A tryptophan on a β-strand is the landmark of this site on an acetyltransferase (GNAT) family protein from Lachnospiraceae. Beside it, strands and helices form a hydrophobic patch with a charged rim, which a 75-residue minibinder is modelled to cover. Nothing here has been assayed: the structures and all effects on binding are computed predictions.

Target sequence: MRVVLKPVERDDITDKVMARFEQPQTTYYFITNGDEEVGVIRIVDKKDGSRKRISPIWVMSEYRNKGYARQAILEAERVYGANDWCLETILQEKGNLHLYESLGYHQTGRIDKINDRMDIVYYEKD

Starting binder: MSFKDRATELREKDGILEATLGPTKEEDFQAFLYILIYKVKKSNVTVRIYDEKGNLLKEYKDPKELLDEIIDFLQ

Structure prediction before any mutation:
Amino acid sequence: MRVVLKPVERDDITDKVMARFEQPQTTYYFITNGDEEVGVIRIVDKKDGSRKRISPIWVMSEYRNKGYARQAILEAERVYGANDWCLETILQEKGNLHLYESLGYHQTGRIDKINDRMDIVYYEKD
Amino acid sequence: MSFKDRATELREKDGILEATLGPTKEEDFQAFLYILIYKVKKSNVTVRIYDEKGNLLKEYKDPKELLDEIIDFLQ
Repeated sequence: MRVVLKPVERDDITDKVMARFEQPQTTYYFITNGDEEVGVIRIVDKKDGSRKRISPIWVMSEYRNKGYARQAILEAERVYGANDWCLETILQEKGNLHLYESLGYHQTGRIDKINDRMDIVYYEKD
Repeated sequence: MSFKDRATELREKDGILEATLGPTKEEDFQAFLYILIYKVKKSNVTVRIYDEKGNLLKEYKDPKELLDEIIDFLQ
């Protein structure tokens, strides 16, 4: 498995997506394995002393639980540095919680209830 | 609204992209749109939209039709 983070290309359609959702100091990458784009990871690095942020990491259903998200996070940490990260994820997606904890992230204790099916939990890595 | 009942699953099998509606964060939905747009532009795939119960809500046999609807949604 060789995961490469490939920046999402700018074109007429992706520009419209960015304008609709407008997010500063952000980079979206395809998570790629060979010729396959299997997911997306977004990294926010403000370079102002604040933690770097992963939000989101999103893998297509048929590629989940095969190590792609793990390898994407490891690659992001290799490129951007291994320390001072944060992220948030959906509590109800239990596999994601185990993944982050196995990579050295810890829950901050903050949990935001969004609706009956979705709570947001927050993680940090020093 | 922005985090509720949006497509949260995407899978590709035999030239068909299948998306399932469900709860998601806005940034997850943005990520979904990027990969959906990319795969639809890369190949001539049929896209099917399902609810969480597995009911087919809509099918796009022509990827240009789906891209046009995405553009309209974004405006």

The binder's first helix lies across the patch, with F32 and I35 against the tryptophan, target W58. Its first strand runs past target M60 and S61. Each design makes replacements in the running best binder, initially this one.

## Design 1: F3W/T24M/D28M/K39V

Predicted binding after F3W/T24M/D28M/K39V is far worse than that of the starting binder. Binder F3, T24 and D28 only graze the target, whereas K39 forms a salt bridge with target E36, hydrogen-bonds to the E37 backbone and rests on M60. Losing that lysine is a plausible cause, but the variant cannot be placed reliably.

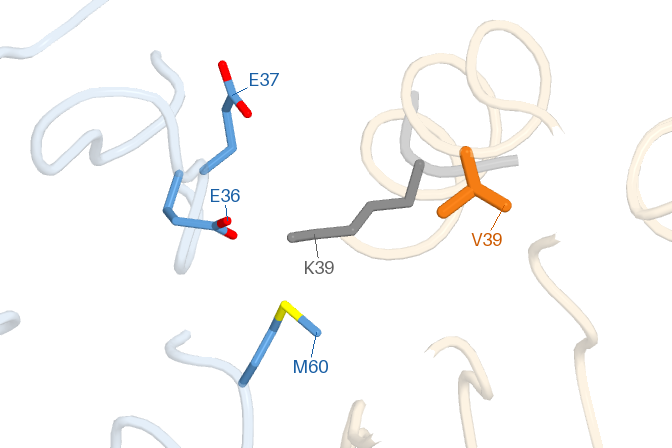
K39V laid onto the earlier design's pose near target E36, E37 and M60, with the old side chain gray, the new one orange and target residues blue. Only one of the repeated predictions is pictured each time, with dashes for its possible hydrogen bonds; the text follows the consensus of the predictions, so the two can differ.

## Design 2: E12K

The computed binding call for E12K is no change. This binder strand position hydrogen-bonds to target E62 through its backbone before and after, which may be why reversing the charge matters so little.

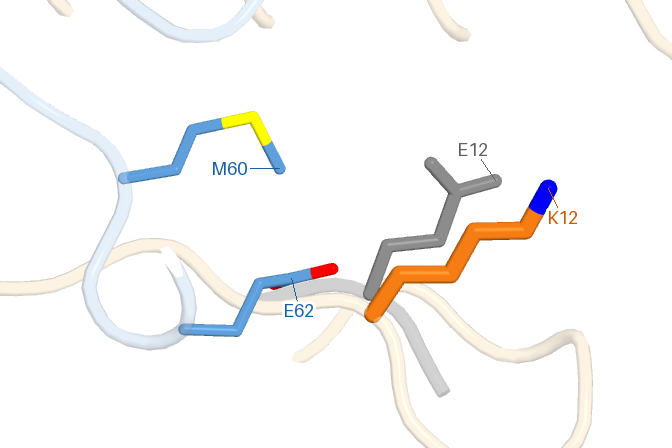
E12K beside target M60 and E62.

## Design 3: E12Y/K25E/D28T/L74N

E12Y/K25E/D28T/L74N is expected to be a large setback, with no dependable model of the complex. Binder K25 originally hydrogen-bonds to target S55 and the E88 backbone, while binder L74 lies against target K16, V17 and R20. Glutamate cannot donate those bonds and asparagine offers less hydrophobic surface, so either could contribute.

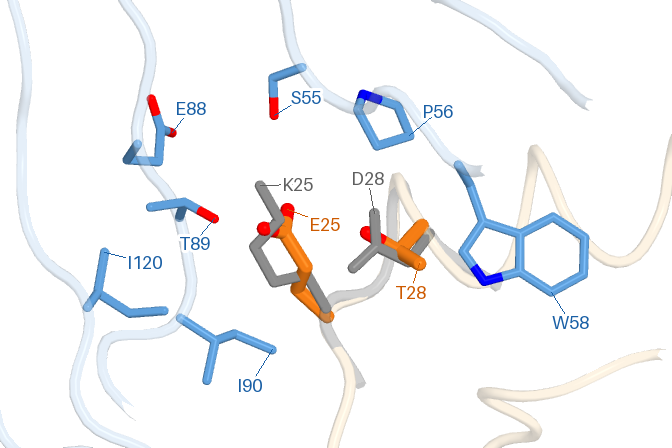
K25E/D28T near target S55, W58, E88 and I90.

## Design 4: I35L

Under I35L, modelled binding is far better. Leucine keeps this helix position's contacts with target F30, G39, W58 and M60 and adds E37. Nearby packing shifts too: binder A31 reaches target W58, and binder Y34 meets target I13 and F21 as binder E26 and F29 leave F21. Moving the side chain's branch outward may seat the helix more snugly. This becomes the running best.

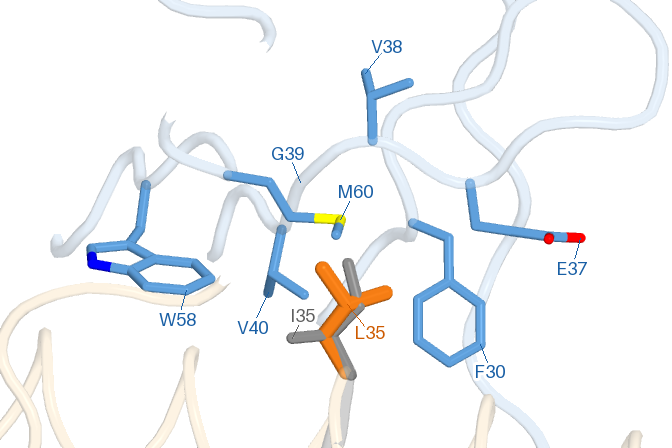
I35L among target F30, E37, G39, W58 and M60.

## Design 5: T8V/Y34I

After T8V/Y34I, predicted binding is better than that of the running best. Binder loop position 8 stays at the fringe. On the helix, I34 retains target V8, I13, F21 and Y28, gives up V17 and gains F30 and V40. A compact hydrophobic side chain seems to suit this pocket, though neither replacement is isolated. Both carry forward.

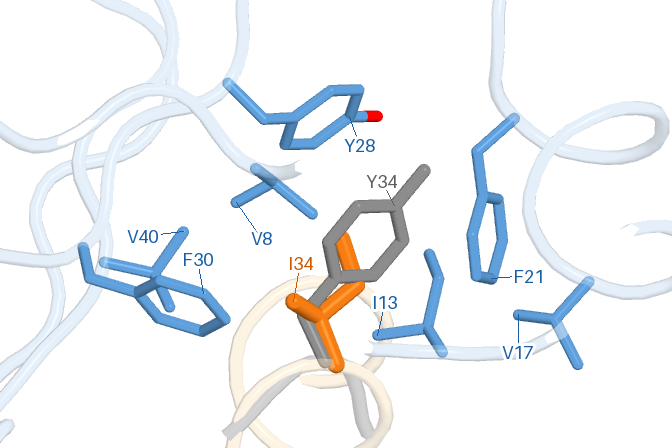
Y34I among target V8, I13, F21, Y28, F30 and V40.

## Design 6: E9P/R11M/D28E/E52Q

The prediction for E9P/R11M/D28E/E52Q is a loss. Binder positions 9 and 52 give up salt bridges to target R64 and R117, respectively, while position 11 remains marginal. Binder E28 loses the aspartate's contact with target W58 and sits near the negative E93. Poorer charge pairing may explain the result.

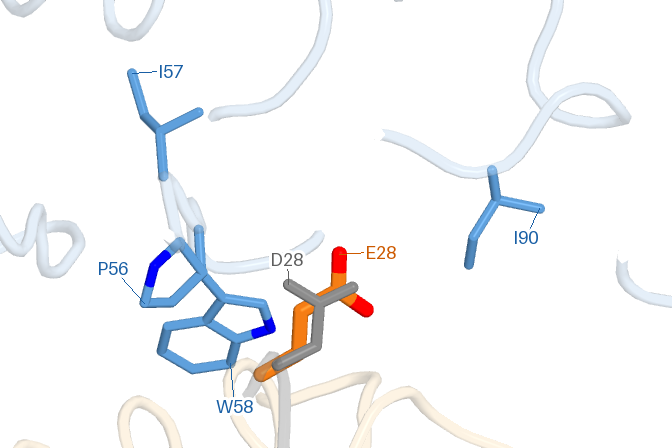
D28E near target P56, W58 and I90.

## Design 7: K25R/Q30E/I34V/K39A

K25R/Q30E/I34V/K39A is modelled as a setback. Binder R25 gains a hydrogen bond to the target E88 backbone, binder E30 pairs with target R42, and V34 keeps the isoleucine's partners. Alanine at 39, however, cannot reach target E36, E37 or M60, a loss that may outweigh the additions.

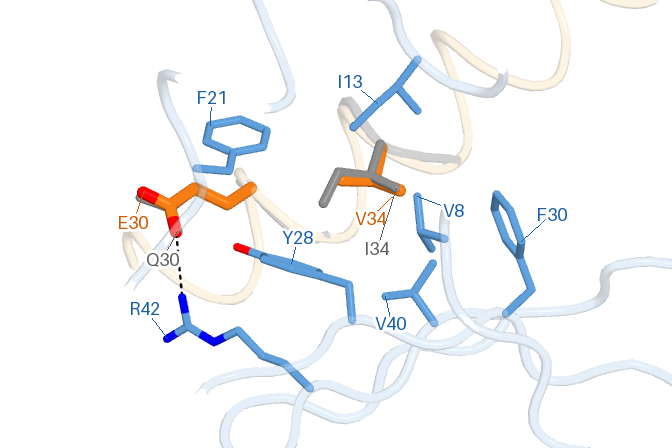
Q30E/I34V near target F21, Y28, F30 and R42.

## Design 8: D28T

Under D28T, predicted binding is essentially unaffected. Both side chains lean from the binder's first helix onto target W58, and the small shifts elsewhere appear to cancel. The running best keeps its aspartate.

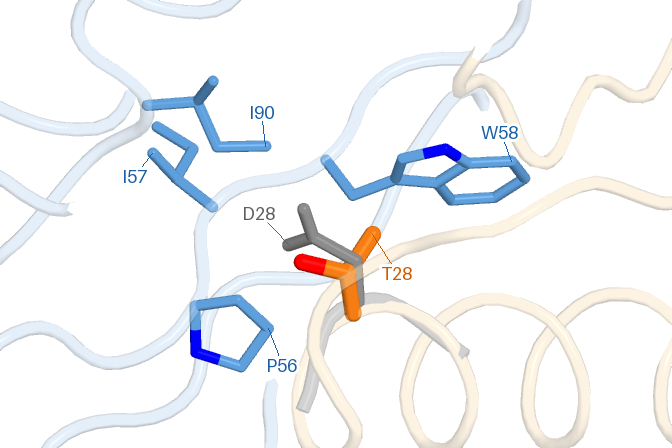
D28T beside target P56, W58 and I90.

## Design 9: L10I/L17V/A31V/L74Q

Computed binding after L10I/L17V/A31V/L74Q is far worse than that of the running best. Binder strand position 10 loses its backbone hydrogen bonds to target S61, and position 17 its faint touch on M60. Binder Q74 hydrogen-bonds to target R20 but abandons V17 and F21. The bulkier binder V31 adds target Y28 and P56, yet might wedge the helix outward. These effects cannot be separated.

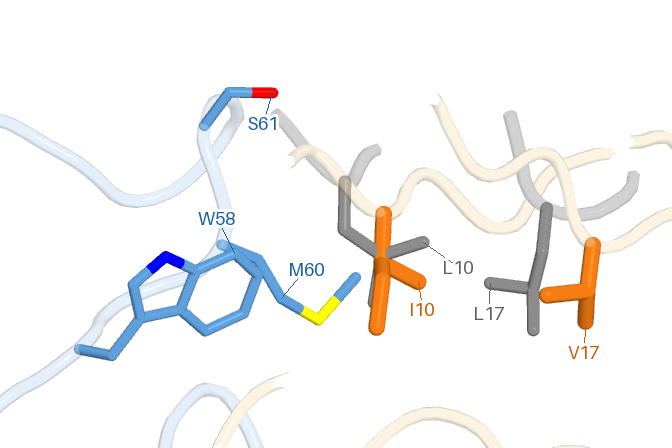
L10I/L17V near target W58, M60 and S61.

## Design 10: I34S

The modelled binding call for I34S is a loss. Isoleucine fills the pocket lined by target V8, I13, F21, Y28, F30 and V40, whereas small, polar serine merely brushes part of it. As a lone replacement, this is good evidence that hydrophobic bulk matters here.

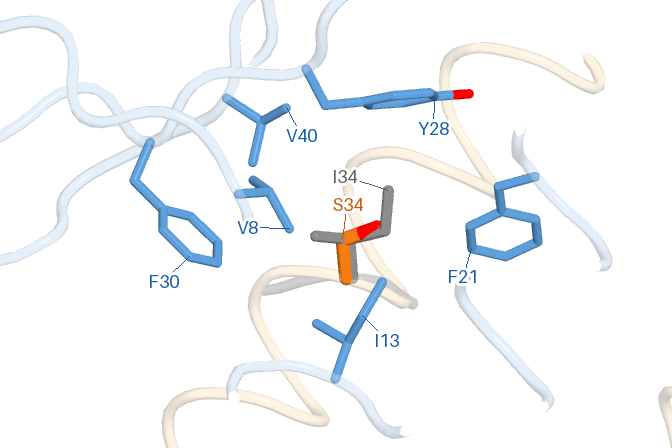
I34S among target V8, I13, F21, Y28, F30 and V40.

## Design 11: I37L/K39E

I37L/K39E is predicted to be a major setback, and its position on the target is uncertain. In the running best, binder I37 touches target I13 and V17, and binder K39 pairs with target E36. Putting glutamate beside the target's acidic E36 and E37 is the likelier culprit, although the leucine cannot be cleared.

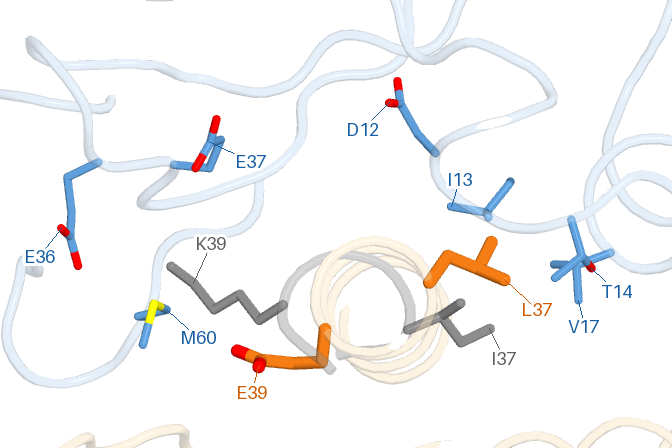
I37L/K39E laid onto the earlier design's pose near target I13, V17, E36 and E37.

## Design 12: I34T/L35M/K41R/L74M

Under I34T/L35M/K41R/L74M, binding is expected to be worse. Both methionines preserve the leucines' contacts, and binder R41 finds the target D11 backbone. Binder T34, however, loses target I13, F21 and Y28. That echoes the serine result and suggests an underfilled pocket.

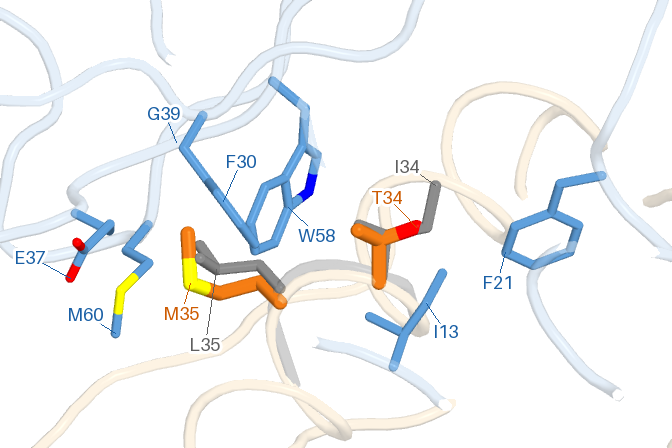
I34T/L35M near target I13, F21, F30, W58 and M60.

## Design 13: V8W/D28W/I34F/K41H

After V8W/D28W/I34F/K41H, modelled binding falls far below that of the running best. Binder F34 trades target I13, F21 and V40 for T14, V17 and M18. Binder W28 leaves target W58 for S55, P56, I90 and I120, binder H41 holds only target I13, and W8 stays peripheral. Together, the rings may be too bulky for the existing fit.

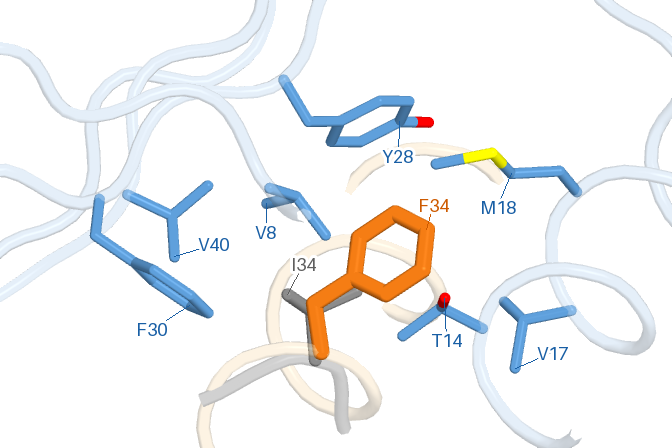
I34F among target V8, T14, V17, M18, Y28 and F30.

## Design 14: E9Y

The prediction for E9Y is no change. The binder strand exchanges a salt bridge with target R64 for ring packing against S61 and R64, apparently an even trade. E9 stays.

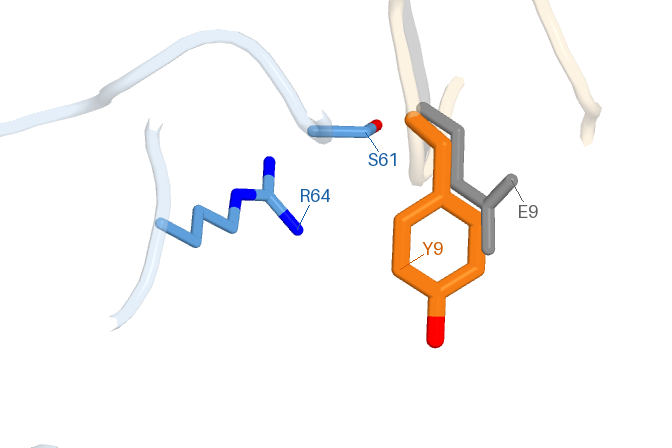
E9Y beside target S61 and R64.

## Design 15: D5G/R6D/K25R/D28T

D5G/R6D/K25R/D28T is a predicted improvement. Binder loop positions 5 and 6 previously have no lasting contacts. Now the G5 backbone hydrogen-bonds to target R117, while D6 rests on target I90 and bonds through its backbone to E93, despite their like charges. Binder R25 and T28 keep their predecessors' partners, and binder E27 loses its salt bridges to target R42 and R53.

Glycine's flexibility may let the loop settle onto the target, though only D28T has been tried alone, without effect. All four replacements enter the running best.

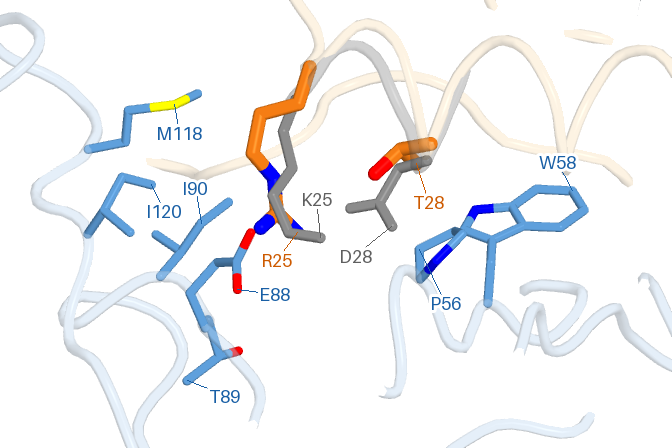
K25R/D28T near target P56, W58, E88 and I90.

## Design 16: K41R

Under K41R, computed binding is about the same. This binder helix position still lies against target I13 and T14, and swaps packing against D12 for hydrogen bonds to the D11 and D12 backbones. Such bonds may gain little over bonds to water. K41 stays.

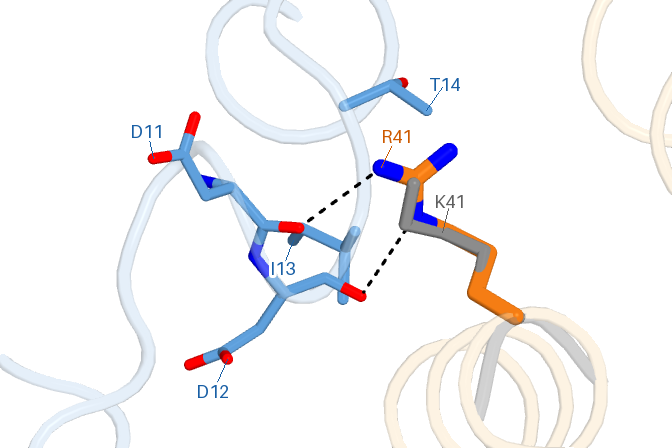
K41R beside target D11, D12, I13 and T14.

## Design 17: E27I

Predicted binding after E27I is on par with that of the running best. Isoleucine keeps the helix's contact with target P56 and removes a negative charge near target E88, but binder L10 loses its backbone bonds to target S61. The effects may offset each other, and E27 stays.

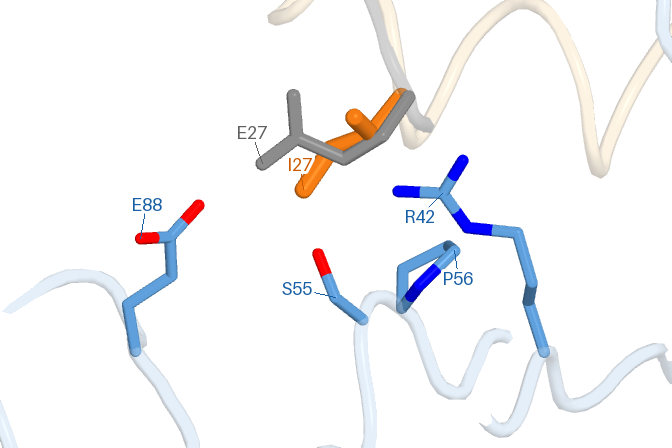
E27I near target R42, S55, P56 and E88.

## What this target wants

The overall best is design 15, which carries D5G/R6D/T8V/K25R/D28T/Y34I/I35L. It has a confidently modelled interface and is predicted to bind far better than the start.

Final binder: MSFKGDAVELREKDGILEATLGPTREETFQAFLILLIYKVKKSNVTVRIYDEKGNLLKEYKDPKELLDEIIDFLQ

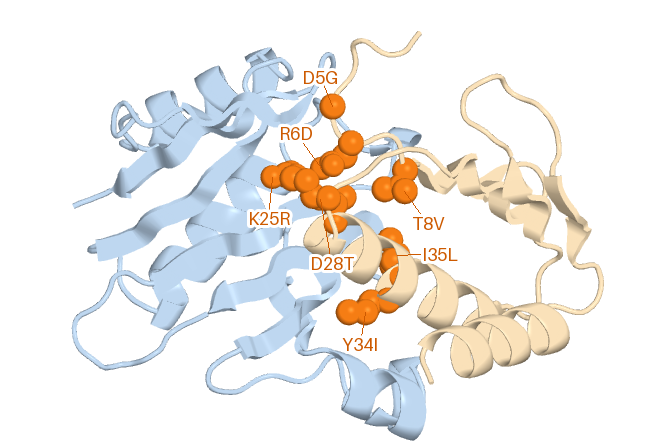
The final complex, with the target pale blue, the binder pale orange and side chains that differ from the start as orange spheres.

The predictions favor a binder helix with well-fitted aliphatic side chains at its center. Leucine at 35, against target F30, W58 and M60, has the clearest support. Position 34 does best with isoleucine: serine alone is a loss, and designs containing valine, threonine or phenylalanine there also fall behind.

Around that core, the favored designs keep binder K39 by target E36 and E37, binder L10 along target W58, M60 and S61, and binder L74 against the target helix bearing V17 and F21. A loop whose backbone reaches target E93 and R117 may add more. These preferences are less certain because they come from combined replacements.

Binder positions 9, 12, 27, 28 and 41 each tolerate the single replacement tried. The predictions argue against small polar residues at 34 and, more tentatively, against removing or reversing the charge at 39, making 74 polar, or adding several bulky rings at once.